# Fitting a helical minibinder to a DUF551 domain-containing protein

The starting design is an 83-residue minibinder that lays two helices against a largely helical surface of its target, a DUF551 domain-containing protein. Every structure and binding effect described here is a computed prediction, and none has been measured.

Target sequence: MSRNRSLEEIQEDIRMLTRVPSEFIHAKLDELAEEIGELAKPKWIPCSERIPEEPKENPVFDGKCLEVYLVTTKYGSSDQDKVYPFRAFWNGINFTDGWGILDVIARMPLPEVFRG

Starting binder: MSEEEKLIKKIEKIMKEMDKVKRKIIKKLEEMVEVYKNYPGEEAEEKFAKLKDKISDLSDELAELEEEFEELVERLERERRKQ

Co-folded model of the target and the binder:
Amino acid sequence: MSRNRSLEEIQEDIRMLTRVPSEFIHAKLDELAEEIGELAKPKWIPCSERIPEEPKENPVFDGKCLEVYLVTTKYGSSDQDKVYPFRAFWNGINFTDGWGILDVIARMPLPEVFRG
Amino acid sequence: MSEEEKLIKKIEKIMKEMDKVKRKIIKKLEEMVEVYKNYPGEEAEEKFAKLKDKISDLSDELAELEEEFEELVERLERERRKQ
Repeated sequence: MSRNRSLEEIQEDIRMLTRVPSEFIHAKLDELAEEIGELAKPKWIPCSERIPEEPKENPVFDGKCLEVYLVTTKYGSSDQDKVYPFRAFWNGINFTDGWGILDVIARMPLPEVFRG
Repeated sequence: MSEEEKLIKKIEKIMKEMDKVKRKIIKKLEEMVEVYKNYPGEEAEEKFAKLKDKISDLSDELAELEEEFEELVERLERERRKQ
């Protein structure tokens, strides 16, 4: 499914709104506003649905890097046992926080760093 | 000025007003993109809701102008059939 348009593609459509025929303009506005809102939402990916991809090579470190994710871990069998999300490393087999193997139920990519 | 010329002028004015409203909507969508870039999720959601409300109001205004435009075009077509 190719519902995920880049921000750049969305911005081009915004710039061209004055060229959209009247019969389509209102549907286009709804589409654009929804797409912008969806970009802002964090996307948790349950590990039960899909494990993360194999870590990619990092040329700076001459080998595979640990991939970094924001994770939700499980300490019990219920949602009440979940803790605040935190940063963890994916090595291709397990998630770890540097102290031990974590029981991760969902992850998401970290956002880009702040650029002031 | 003939009635046809008066109607053409009114249509031109409405088209300019519709363009202005479309440009206001563009500005609000661009503001939504800036919210996406600058604010964390919960704060961004409140700002998105407010911007979506403003876009909805502008969209309603555009629809009213579109209706007036269609009425003027129909009047112009009737005027041209008289000649």

The binder's first helix runs along a hydrophobic strip that includes target Leu7, Ile14, Leu17, Leu29, Leu32 and Ile36. Its second helix adds packing and hydrogen-bonds to target His26.

Each mutant is compared with the parent sequence, the best design up to that point. Residues belong to the binder unless marked as the target's.

## Lysine 10 to methionine, aspartate 19 to arginine

Lys10 has no steady target contact, and Asp19 only grazes target Thr18. The mutant scores about level with the parent sequence, which is kept. Neither new side chain engages the target, probably explaining why even a charge reversal matters little.

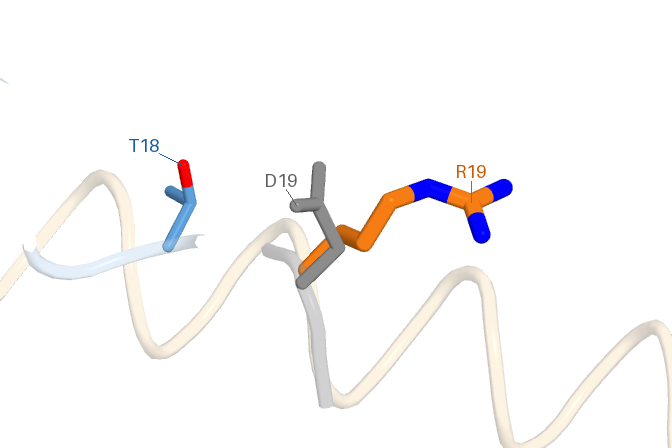
Aspartate 19 to arginine near target Thr18, with the old side chain gray, the new one orange and the target blue. Only one of the repeated predictions is pictured each time, with dashes for its possible hydrogen bonds; a bond that most other predictions lack is treated as absent in the text.

## Aspartate 19 to glutamate, leucine 62 to asparagine

Asp19 lies at the interface's edge, while Leu62 packs against target Ile25. This mutant is predicted to bind worse, and no reliable bound arrangement emerges. A polar amide may be a poor replacement for leucine against isoleucine.

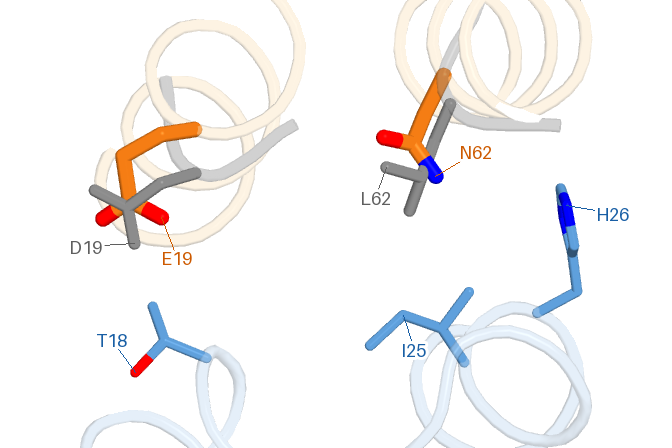
Leucine 62 to asparagine and aspartate 19 to glutamate, with target Thr18, Ile25 and His26.

## Aspartate 19 to serine, lysine 22 to glutamate, glutamate 30 to glutamine

Lys22 rests on target Thr18; Asp19 and Glu30 merely brush target Thr18 and Ile14, respectively. The mutant is inferior by the score, and its placement is uncertain. Shortening Lys22 and reversing its charge is a plausible cause, since it has the firmest contact of the three.

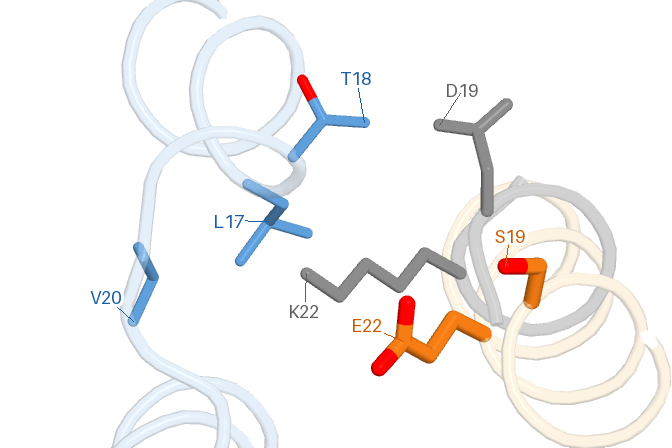
Lysine 22 to glutamate and aspartate 19 to serine, with target Leu17, Thr18 and Val20.

## Methionine 18 to tyrosine, methionine 32 to histidine, tyrosine 36 to glutamate

Met18 skims target Ser22, Met32 covers target Ala33 and Ile36, and Tyr36 meets target Leu7, Leu39 and Ala40. The substitutions are predicted to destabilize the complex, leaving no dependable docking. Polar groups at 32 and 36 would likely give up water without finding partners on this nonpolar surface.

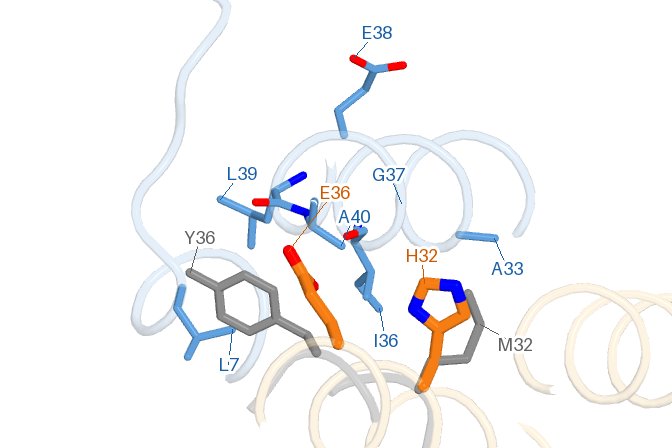
Tyrosine 36 to glutamate and methionine 32 to histidine, overlaid on the parent pose near target Ala33, Ile36 and Leu39.

## Aspartate 19 to methionine, leucine 29 to aspartate, phenylalanine 48 to valine

Asp19 is peripheral, Leu29 sits on target Ile14 and Leu32, and Phe48 spans target Ile36, Gly37 and Ala40. The mutant scores below the parent sequence and has no well-defined binding mode. Burying a carboxylate at 29 is probably costly, and valine offers less surface than phenylalanine.

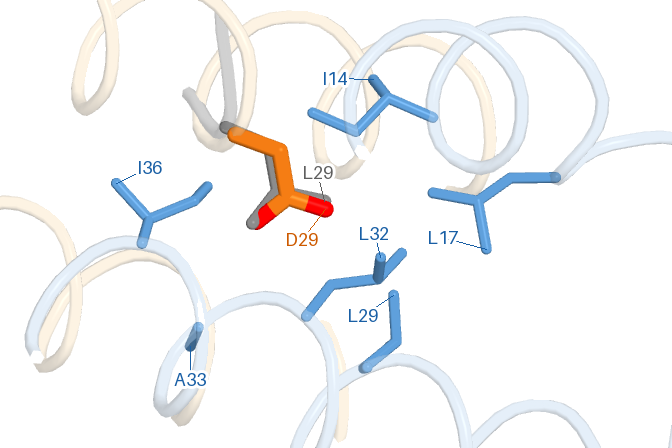
Leucine 29 to aspartate, overlaid on the parent pose among target Ile14, Leu29 and Leu32.

## Methionine 32 to valine, glutamate 66 to leucine

Met32 lies on target Ala33 and Ile36, and Glu66 hydrogen-bonds to target His26. Predicted binding worsens, with no trustworthy pose to inspect. Valine may lack methionine's reach, and leucine cannot make that hydrogen bond.

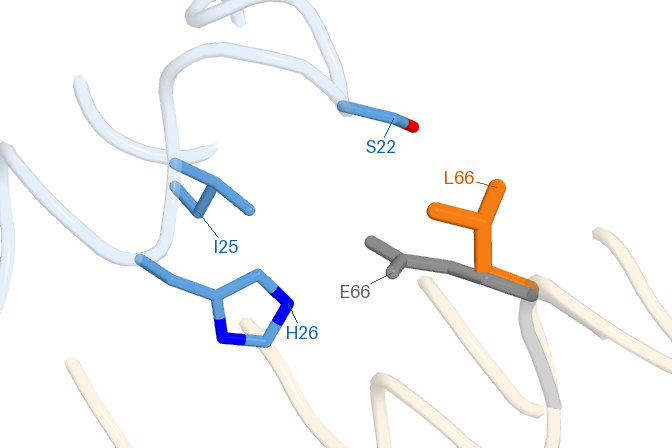
Glutamate 66 to leucine, overlaid on the parent pose beside target Ser22, Ile25 and His26.

## Aspartate 19 to threonine, lysine 22 to methionine, phenylalanine 48 to aspartate

Asp19 and Lys22 border target Thr18, while Phe48 covers the patch around target Gly37. By the score this mutant is inferior, and its docking is unresolved. Trading a broad ring for a small charged group likely strips away nonpolar packing, though losing Lys22 may contribute.

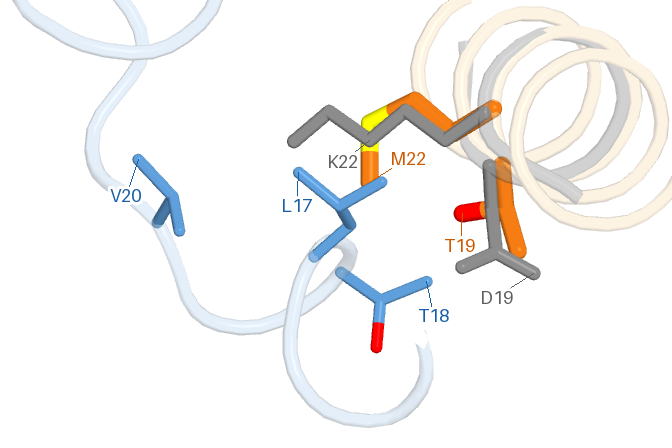
Lysine 22 to methionine and aspartate 19 to threonine, overlaid on the parent pose near target Leu17, Thr18 and Val20.

## Tyrosine 36 to valine, isoleucine 55 to alanine, serine 56 to tyrosine

Tyr36 contacts target Leu7, Leu39 and Ala40; neither Ile55 nor Ser56 touches the target steadily. The mutant scores far above the parent sequence and replaces it.

Tyr56 now packs against target His26, Leu29 and Asp30 and hydrogen-bonds to that aspartate. Ala55 meets target Leu29, and Val36 meets target Ile36 and Ala40. Elsewhere, Lys22 gains a hydrogen bond to the backbone of target Val20, plus packing on target Ser22 and Ile25. Tyrosine's ring and hydroxyl seem well matched to a partly polar patch, and the smaller residues may let the helices settle, but the three effects cannot be separated.

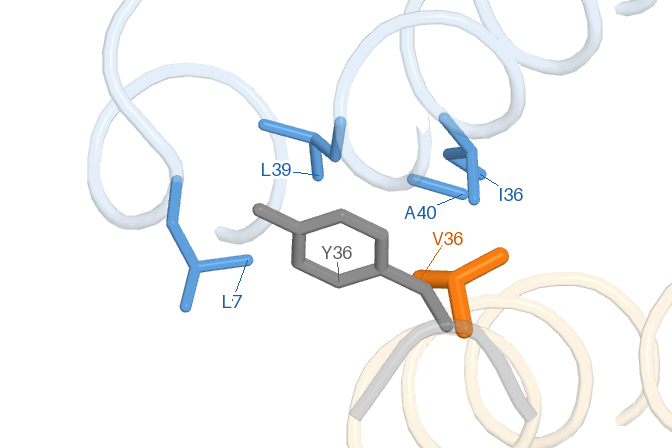
Tyrosine 36 to valine, with target Leu7, Ile36, Leu39 and Ala40.

## Lysine 22 to glycine, glutamate 42 to tyrosine

Lys22 holds the backbone of target Val20 and lies along target Ser22 and Ile25, whereas Glu42 has no stable contact. The pair is predicted to destabilize the complex greatly. Tyr42 reaches target Glu112, but Gly22 scarcely meets target Ile25. Glycine removes the hydrogen bond and tends to loosen helices, making it the likelier cause.

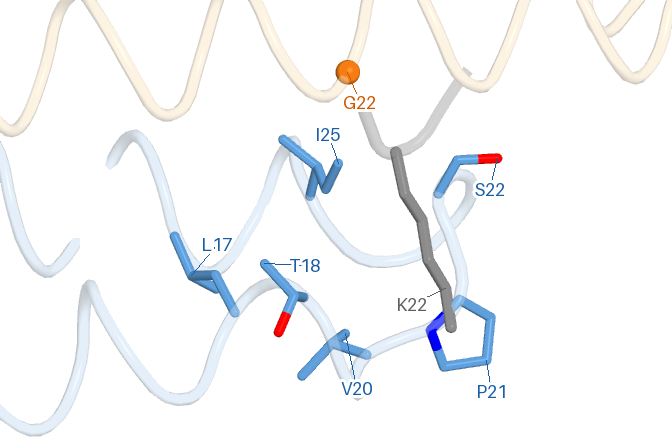
Lysine 22 to glycine, with target Val20, Ser22 and Ile25.

## Lysine 37 to leucine, glutamate 66 to asparagine

Lys37 barely reaches target Leu7. Glu66, in the current parent sequence, rests on target Ser22 near the negatively charged target Glu23. This mutant is predicted to bind better and becomes the parent sequence. Leu37 packs on target Leu7, and neutral Asn66 keeps the serine contact. Added hydrophobic packing, relief of charge repulsion, or both could account for the gain.

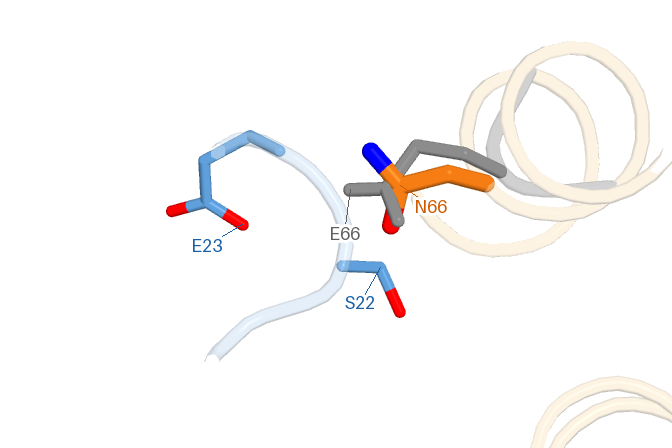
Glutamate 66 to asparagine, with target Ser22 and Glu23.

## Aspartate 19 to asparagine, glutamate 67 to alanine

Asp19 grazes target Thr18, and Glu67 makes no lasting contact. The score is essentially unchanged, so the parent sequence stays. Asn19 touches just as lightly and Ala67 remains uninvolved, suggesting that neither charge is needed.

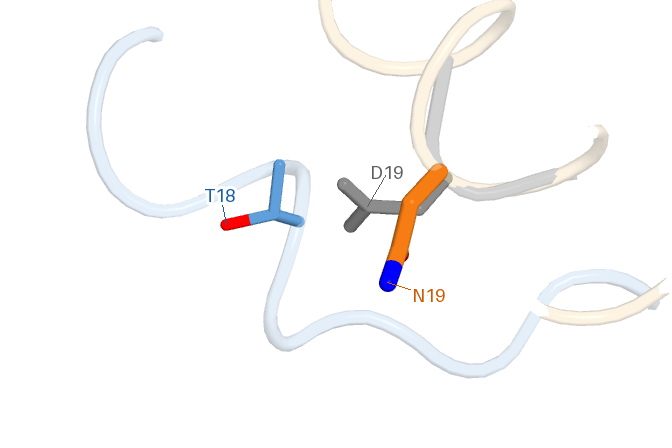
Aspartate 19 to asparagine near target Thr18, with the old binder overlaid on the new pose.

## Lysine 10 to methionine, glutamate 30 to glutamine

Lys10 is outside the interface, and Glu30 brushes target Ile14 and Arg15. Predicted binding is about the same, and neither substitution is kept. Met10 finds no partner and Gln30 keeps both faint contacts, so any attraction between glutamate and the arginine seems unimportant.

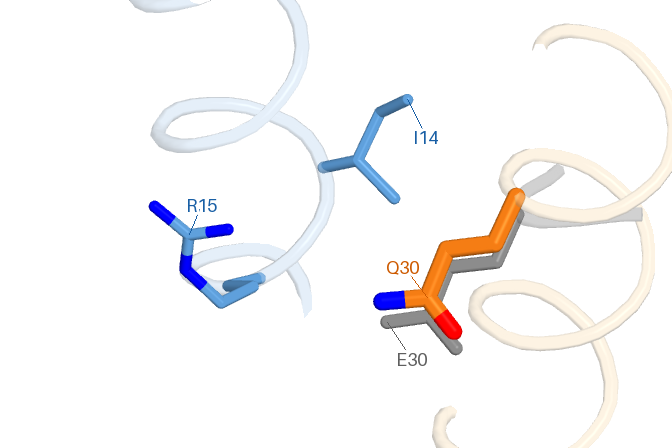
Glutamate 30 to glutamine, with target Ile14 and Arg15.

## Isoleucine 26 to threonine, alanine 55 to isoleucine

Ile26 packs on target Ile14 and Leu17, and Ala55 on target Leu29. The mutant scores below the parent sequence. Thr26 loses target Leu17; Ile55 still touches target Leu29, but Tyr56 no longer does. Threonine may be too polar for its site, or the restored isoleucine may hold Tyr56 away.

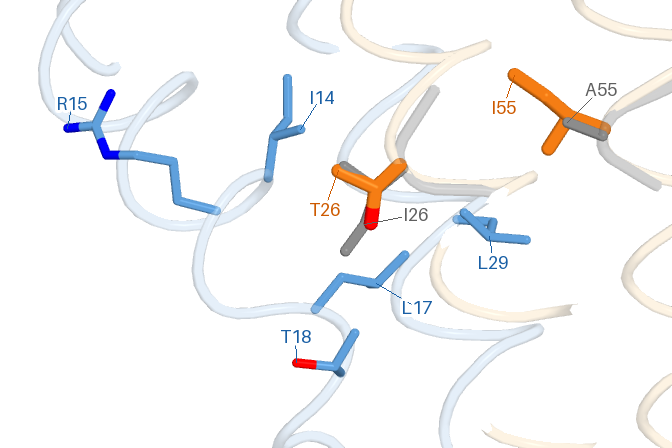
Isoleucine 26 to threonine and alanine 55 to isoleucine, with target Ile14, Leu17 and Leu29.

## Glutamate 30 to aspartate, phenylalanine 48 to histidine, serine 59 to methionine

Glu30 skims target Ile14 and Arg15, Phe48 covers target Ile36 and Gly37, and Ser59 lightly touches target Ile25, His26 and Leu29. Much worse binding is predicted.

Asp30 grazes only target Ile14. His48 keeps the packing and hydrogen-bonds to the backbone of target Ala33, while Met59 presses on all three of its neighbors. Tyr56, however, loses packing with target Asp30, and Leu62 with target Ser22. Methionine may crowd the second helix, and histidine may be too polar: new contacts do not guarantee a better fit.

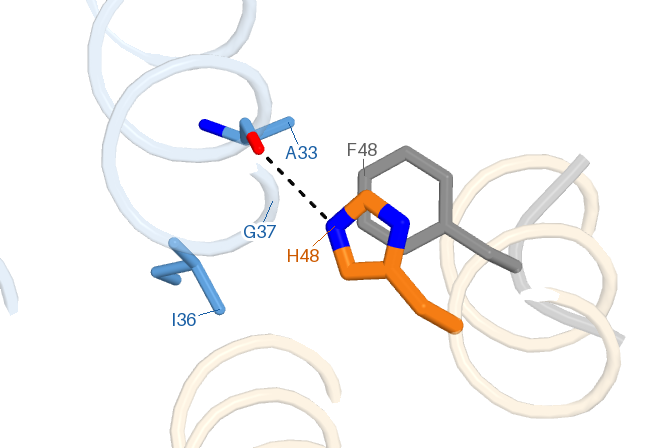
Phenylalanine 48 to histidine, with target Ala33, Ile36 and Gly37.

## Isoleucine 26 to valine, leucine 62 to valine

Ile26 lies against target Ile14 and Leu17, and Leu62 against target Ser22 and Ile25. The two designs score about equally, and the parent sequence is retained. Both valines preserve these contacts. Set beside the threonine and asparagine mutants, this suggests that nonpolar character matters more here than exact size.

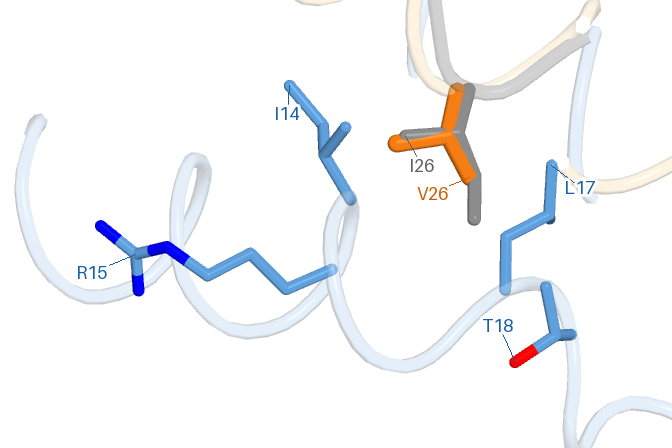
Isoleucine 26 to valine, with target Ile14 and Leu17.

## Leucine 29 to phenylalanine, tyrosine 56 to tryptophan, asparagine 66 to histidine

Leu29 nestles among target Ile14, Leu29, Leu32 and Ile36. Tyr56 hydrogen-bonds to target Asp30, and Asn66 touches target Ser22. The combination is inferior by the score. Phe29 adds target Ala33, His66 keeps the serine contact, and Trp56 hydrogen-bonds to target His26 instead. Lys22 and Ala55 both lose packing, so the larger rings may disturb an already snug fit.

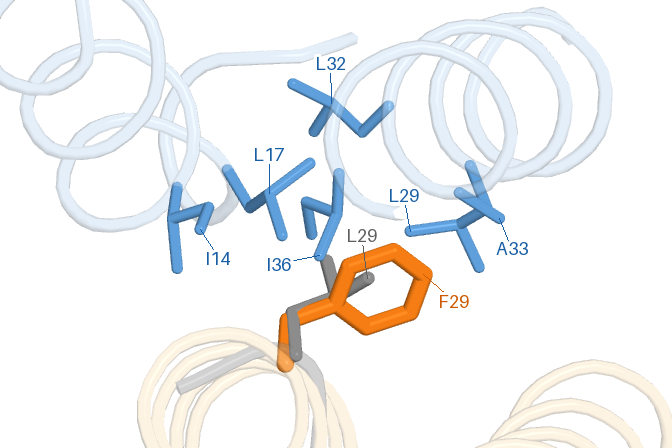
Leucine 29 to phenylalanine, with target Ile14, Leu29, Leu32, Ala33 and Ile36.

## Glutamate 30 to phenylalanine, methionine 32 to tyrosine, leucine 37 to asparagine

Glu30 grazes target Ile14 and Arg15, Met32 packs on target Ala33 and Ile36, and Leu37 on target Leu7. This mutant scores far below the parent sequence. Phe30 packs on target Gln11, Ile14 and Arg15, and Tyr32 keeps methionine's partners, but Asn37 hardly reaches target Leu7. Ile26 also loses target Ile14, and Leu29 loses target Leu32. The rings may displace the first helix just as its leucine contact weakens.

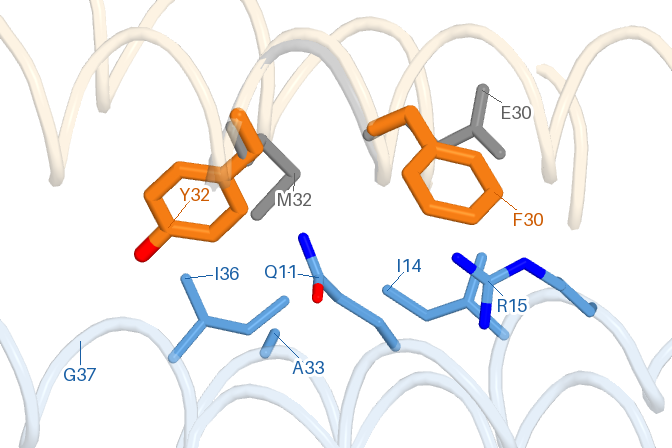
Methionine 32 to tyrosine and glutamate 30 to phenylalanine, with target Gln11, Ile14, Arg15, Ala33 and Ile36.

## Glutamate 30 to glutamine, valine 73 to methionine

Glu30 sits loosely by target Ile14 and Arg15, and Val73 has no steady contact. Predicted stability hardly changes, and the parent sequence stands. Gln30 mimics glutamate's light touch and Met73 stays clear of the target, as expected for peripheral positions.

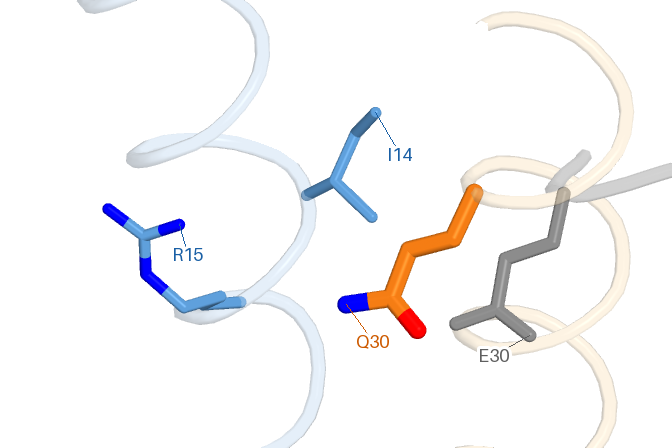
Glutamate 30 to glutamine beside target Ile14 and Arg15.

## What this target wants from a binder

The best design carries five substitutions: tyrosine 36 to valine, lysine 37 to leucine, isoleucine 55 to alanine, serine 56 to tyrosine and glutamate 66 to asparagine. It scores far above the start, with a confidently predicted interface.

Final binder: MSEEEKLIKKIEKIMKEMDKVKRKIIKKLEEMVEVVLNYPGEEAEEKFAKLKDKAYDLSDELAELNEEFEELVERLERERRKQ

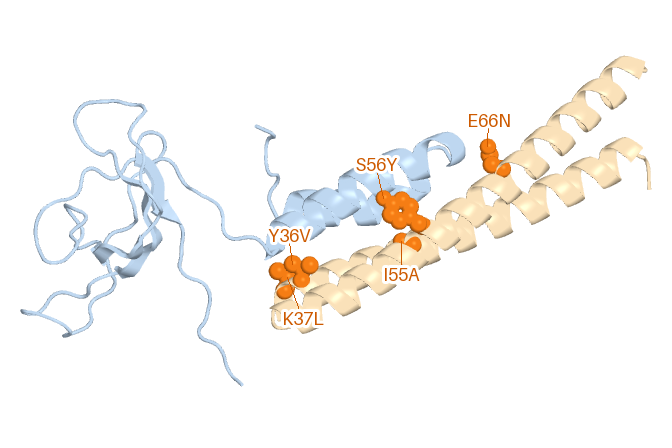
The final complex, with the target pale blue, the binder pale orange and side chains that differ from the start as orange spheres.

The predictions favor moderately sized nonpolar side chains along the first helix: isoleucine or valine at 26, Leu29, Met32, Val33, Val36 and Leu37. On the second helix they favor Phe48 over target Ile36 and Gly37, a small Ala55 against target Leu29, and leucine or valine at 62.

The favored polar contacts are Lys22 reaching the backbone of target Thr18 and Val20, Tyr56 pairing with target Asp30, and neutral Asn66 near target Glu23. Positions 10, 19, 67 and 73 appear tolerant.

The predictions argue against polar groups on the hydrophobic strip, loss of Lys22, and extra bulk at 29, 30, 32 or 59. Because every mutant combines substitutions, each of these single-position preferences remains an inference.